The target was a toxin from Candidatus Kaiserbacteria.

Target sequence: MRWPFTGLRIEWSEEKNLKLIRARGVSFDDVVRAIEEDQFIDLIPHWDERKYSHQKAIVVLLNGYIHVVPCVVDKEKVFFKTIFPSRKIAQKYLSNS

Starting antibody Fv, numbered sequentially along its heavy (H:) and light (L:) chains: VH: QVQLQQSGPEVVKPGASVKMSCKASGYTFTDYFMHWVRQKPGQGLDWIGYISPADDMTDYDEKFKGKATLTSDTSTSTAYMELSSLRSEDTAVYYCARNLPPRQPFTGFEYWGQGTLVTVSS VL: DIVMTQSPDSLAVSLGERVTMNCKSSQSLKIGKKSKDYLAWYQQKPGQSPKLLIYWASTRASGVPDRFSGSGSGTDFTLTISSVQAEDVAVYYCQQYLYSFTFGGGTKLEIK

Every structure and binding outcome described here was computed rather than measured.

The first step, L:Y38L, came out ahead in the prediction and became the template for further edits. In CDR-L1, L:Tyr38 had rested against target Tyr65 and hydrogen-bonded to the backbone of target Gly64. Leucine kept only the packing, suggesting that the hydrogen bond was dispensable. Heavy-chain contacts also shifted, with H:Trp47 reaching target Arg87, so the gain may not have been local.

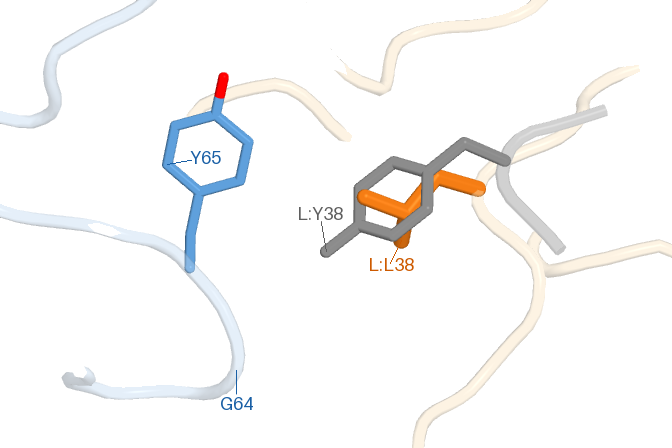
L:Y38L beside target Gly64 and Tyr65, with the old side chain gray, the new one orange and target residues blue. These views use one predicted model apiece and draw its polar contacts as dashes; the text counts only contacts that most of the models share.

With H:R103K, the modelled interaction got stronger, and the edit was kept. H:Arg103 in CDR-H3 had only grazed target Gly25 and Asn63. Lysine hydrogen-bonded to the backbone of target Arg22 and lay along Ala23, Arg24 and Gly25. Its compact charged tip probably fitted better at this helix end, where backbone carbonyls tend to be exposed.

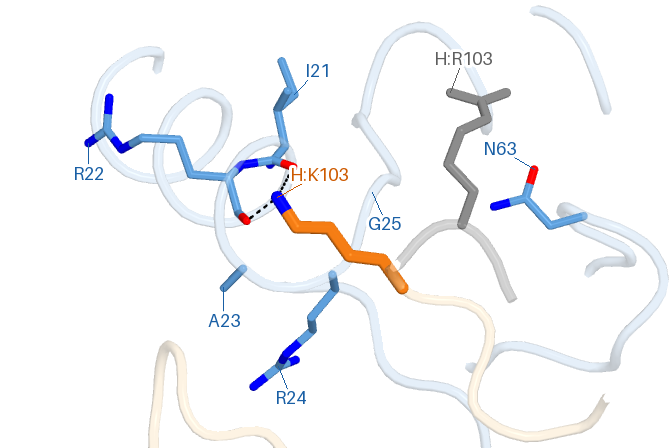
H:R103K with target Ile21 through Gly25 and Asn63.

H:D55Q fell far behind the template in the prediction. H:Asp55 in CDR-H2 had touched target Ala23 and formed a salt bridge with target Arg24. The variant could not be placed reliably, but losing that charge pair was a likely cause.

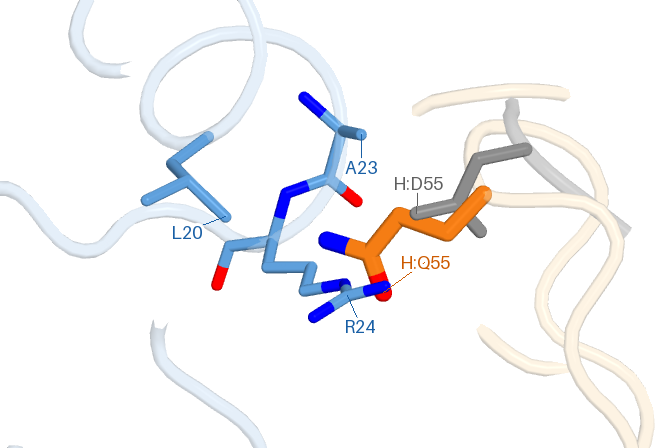
H:D55Q laid onto the template's pose, with target Leu20, Ala23 and Arg24.

L:G32N + L:Y97F strengthened the modelled interaction, and both edits were carried forward. In CDR-L1, L:Asn32 brushed target Leu61, where glycine had made no consistent contact. In CDR-L3, L:Phe97 skimmed target Tyr65 just as tyrosine had, while H:Phe106 lost contact with target Arg87. These contacts did not explain the gain.

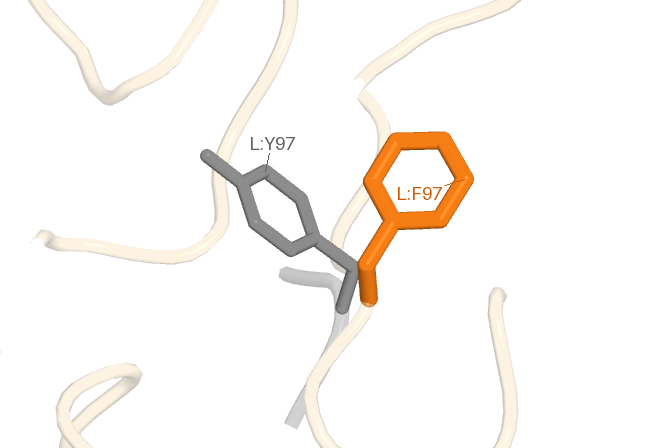
L:Y97F, with no target residue near enough to draw.

L:L38R + L:F101Y came out behind in the prediction and was dropped. L:Arg38 recovered the hydrogen bond to target Gly64 but gave up leucine's packing against target Tyr65, which also lost its contacts with L:Ile31 and L:Leu98. In CDR-L3, L:Tyr101 lacked phenylalanine's contact with target Arg87. The polar gain apparently did not repay the lost packing, though either edit could have been responsible.

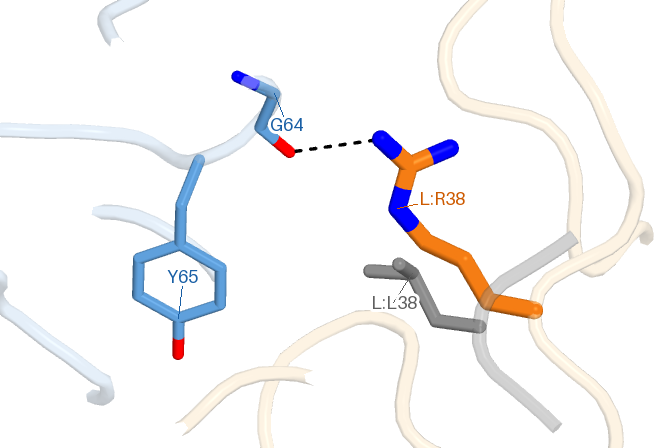
L:L38R with target Gly64 and Tyr65.

The prediction put H:S52N + H:P101V ahead, making this pair part of the template. In CDR-H2, H:Ser52 had scarcely reached target Ala23, whereas the longer asparagine hydrogen-bonded to its backbone. Neither H:Pro101 nor H:Val101 held a contact, but removing proline may have let CDR-H3 settle, since H:Lys103 regained contacts with target Arg22 and Arg24. Neither edit was tested alone.

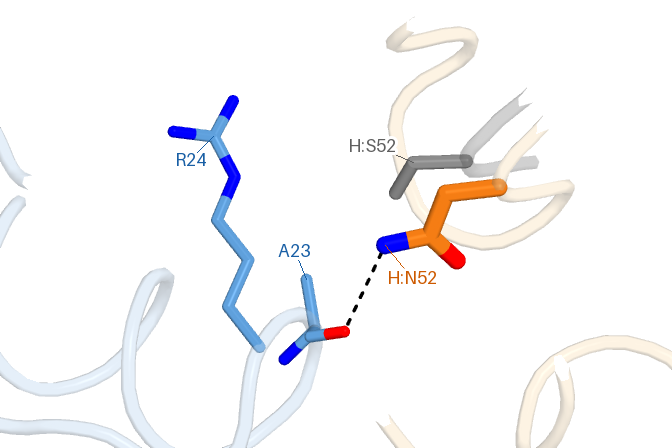
H:S52N with target Ala23 and Arg24.

H:F106I + L:F101S left the modelled interaction about level, so the template stayed. In CDR-H3, H:Ile106 kept phenylalanine's contact with target Tyr65 but not His67, and L:Ser101 fell short of target Arg87. Target Tyr65 lost L:Ile31 and L:Leu38 but gained H:Pro105, while H:Gln104 hydrogen-bonded to the backbone of target Asn63. The new contacts may have offset the losses.

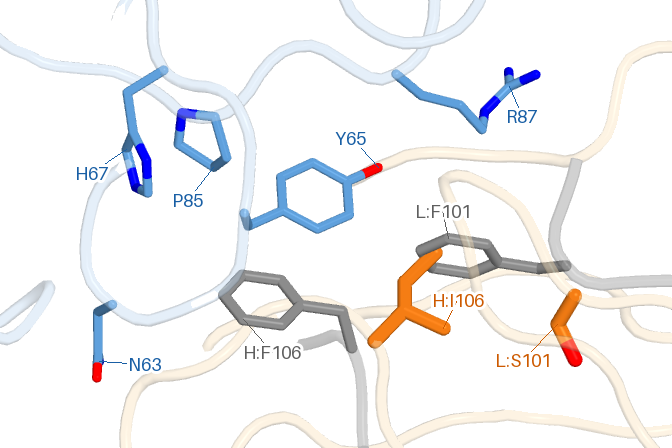
H:F106I + L:F101S with target Asn63, Tyr65, His67, Pro85 and Arg87.

After H:Y50L + H:D59L, the modelled interaction was much weaker, and no dependable pose emerged. Both residues sat in CDR-H2, where H:Tyr50 had lightly touched target Pro85 and H:Asp59 had formed a salt bridge with target Arg87. Leucine's inability to pair with that charge was a plausible cause, but losing the tyrosine ring may have mattered too.

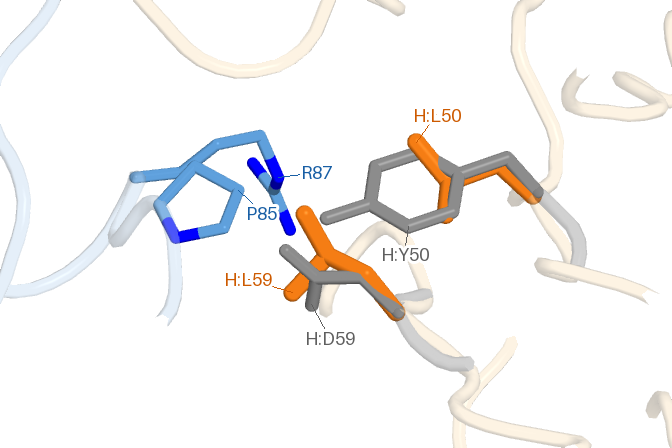
H:Y50L + H:D59L laid onto the template's pose, with target Pro85 and Arg87.

H:D55Q, now made on the updated template, came out far behind in the prediction. Its placement was again uncertain. The edits adopted in between apparently could not make up for removing the salt bridge between H:Asp55 and target Arg24.

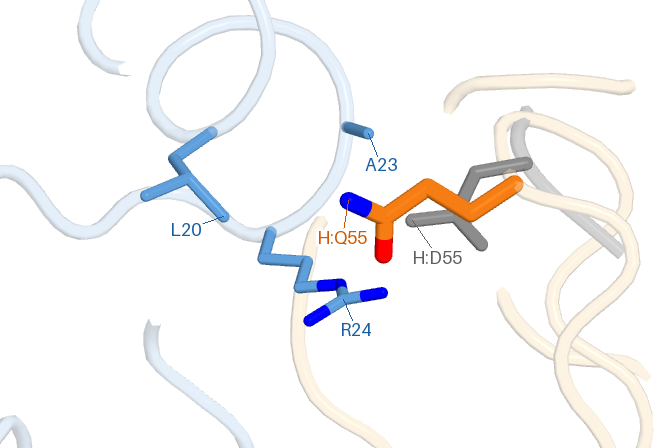
H:D55Q overlaid on the template's pose, beside target Leu20, Ala23 and Arg24.

H:D55S + H:M57L greatly weakened the modelled interaction and gave no trustworthy pose. Serine removed the charge facing target Arg24, and branched leucine replaced the flexible CDR-H2 methionine that had lain against target Arg24 and Pro85. Given the glutamine results, the lost charge could have sufficed, leaving the effect of leucine unknown.

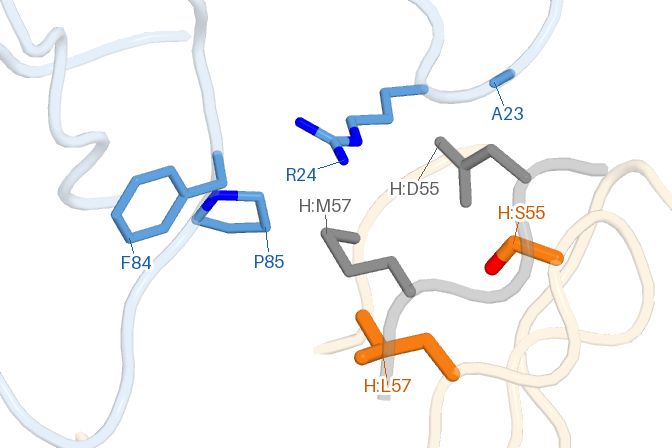
H:D55S + H:M57L with target Ala23, Arg24, Phe84 and Pro85.

H:D55Y landed far behind in the prediction, without a settled binding mode. An aromatic ring can stack against arginine, yet tyrosine did not stand in for aspartate opposite target Arg24. Neutral replacements of very different sizes had now fared alike, pointing to charge as the likely requirement.

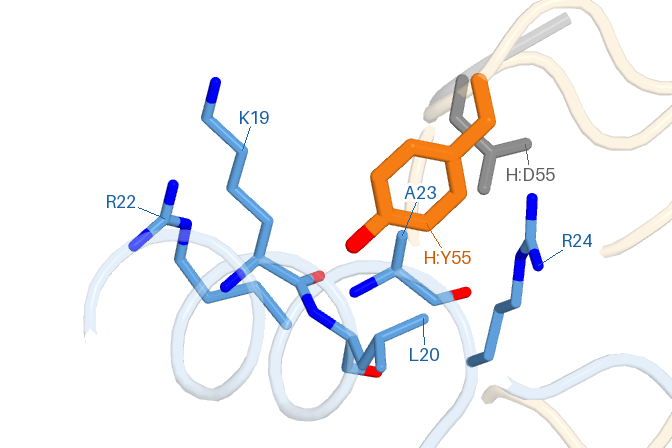
H:D55Y laid onto the template's pose, with target Lys19, Leu20, Arg22, Ala23 and Arg24.

With H:Y50S + L:F97M, the modelled interaction got far weaker. Serine lost tyrosine's faint contact with target Pro85, methionine grazed target Tyr65 as phenylalanine had, and H:Met57 left target Arg24. Such small changes hardly explained the drop. One or both rings may instead have supported the antibody's own loops.

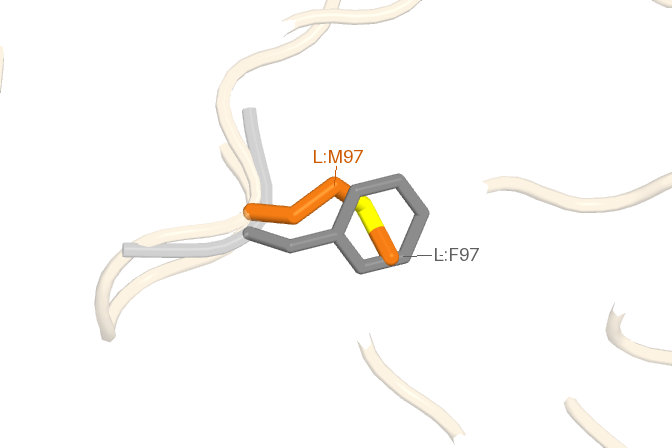
L:F97M, with no target residue within drawing range.

L:I31V + L:S100P trailed the template by a wide margin in the prediction. L:Ile31 in CDR-L1 had spanned target Leu61, Tyr65, Ile66 and Leu94, but the shorter valine reached only Leu61 and Ile66. In CDR-L3, proline lost serine's slight contact with target Arg87, which also parted from H:Trp47 and H:Tyr60. Poorer hydrophobic coverage, a distorted loop or both could have been the cause.

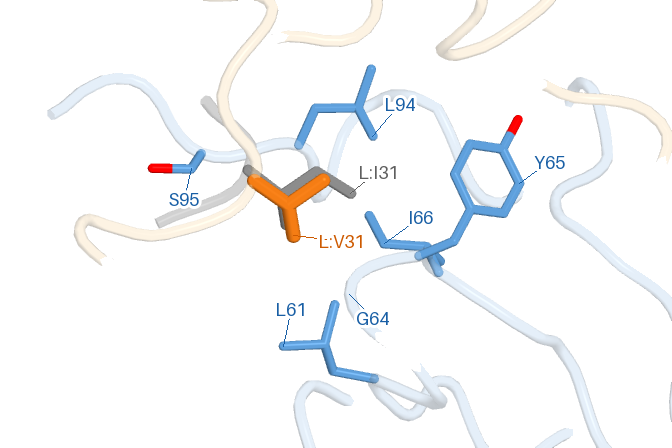
L:I31V with target Leu61, Gly64, Tyr65, Ile66, Leu94 and Ser95.

L:F97N made the modelled interaction much weaker. Asparagine lost only a marginal contact with target Tyr65, but L:Ile31 also came away from target Leu61 and Ile66, and L:Tyr99 from target Ser95. This single edit suggested that L:Phe97 positioned the light-chain loops in a way that a small polar residue could not.

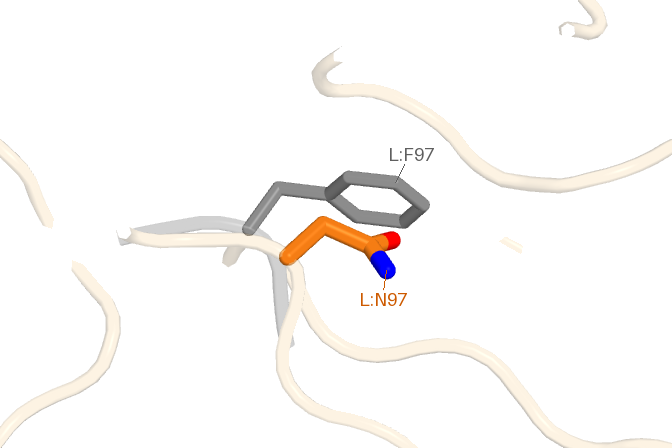
L:F97N, with no target residue close enough to show.

H:M57G + H:K103E came out far behind in the prediction and could not be posed with confidence. Glycine removed the side chain that had met target Arg24 and Pro85. Glutamate could not donate lysine's hydrogen bond to the backbone of target Arg22, and its negative charge probably suited that helix end poorly. The two effects could not be separated.

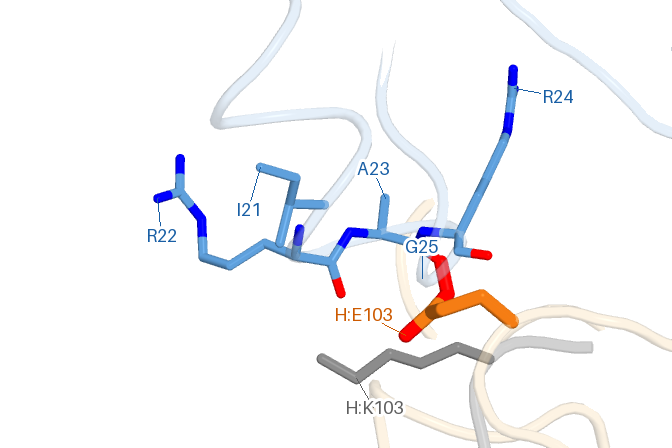
H:K103E with target Ile21 through Gly25.

For H:F106G + L:Y99P, the modelled interaction was far weaker. L:Tyr99 in CDR-L3 had run along target Arg87, Ala90, Gln91, Leu94 and Ser95, with its backbone hydrogen-bonded to Arg87. Proline kept only the Gln91 contact. H:Gly106 lost target His67 and nearly lost target Tyr65. Both edits stripped away packing surface, so either may have driven the decline.

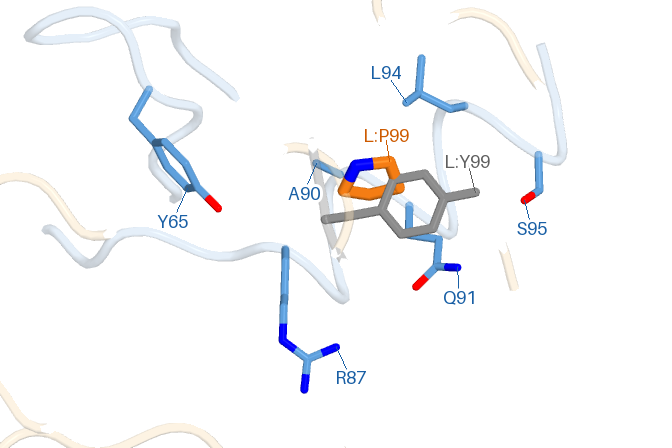
L:Y99P with target Tyr65, Arg87, Ala90, Gln91, Leu94 and Ser95.

The best design was the template from the sixth step, carrying H:S52N + H:P101V + H:R103K + L:G32N + L:Y38L + L:Y97F. It came out far ahead of the starting antibody in the prediction, with a confidently modelled interface.

Final sequence: VH: QVQLQQSGPEVVKPGASVKMSCKASGYTFTDYFMHWVRQKPGQGLDWIGYINPADDMTDYDEKFKGKATLTSDTSTSTAYMELSSLRSEDTAVYYCARNLVPKQPFTGFEYWGQGTLVTVSS VL: DIVMTQSPDSLAVSLGERVTMNCKSSQSLKINKKSKDLLAWYQQKPGQSPKLLIYWASTRASGVPDRFSGSGSGTDFTLTISSVQAEDVAVYYCQQFLYSFTFGGGTKLEIK

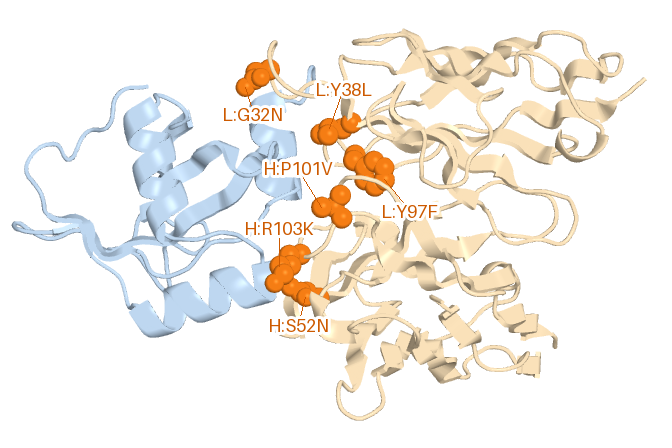
The whole final complex, with the target pale blue, the binder pale orange and side chains that differ from the start as orange spheres.

The predictions favored a binder that met two target arginines with acids: H:Asp55 for Arg24 and, less certainly, H:Asp59 for Arg87. Around the target helix ending at Arg24, they favored hydrogen-bond donors for the backbone, namely H:Lys103 and H:Asn52, the latter tested only alongside H:Val101. H:Met57 bridged from there to target Pro85.

The target's hydrophobic patch around Tyr65, Ile66 and Leu94 was best served in the models by aliphatic side chains at L:Ile31, L:Leu38 and L:Leu98. Aromatic L:Tyr99 covered the target helix running from Arg87, and L:Phe97 seemed to provide support from behind. H:Phe106 and L:Phe101 were more negotiable, tolerating a joint change to isoleucine and serine.

The predictions argued most clearly against neutralizing H:Asp55 or making L:Phe97 small and polar. Paired edits also cautioned against shrinking H:Tyr50 or L:Ile31, reversing the charge of H:Lys103, replacing packing residues with glycine, and putting proline into CDR-L3.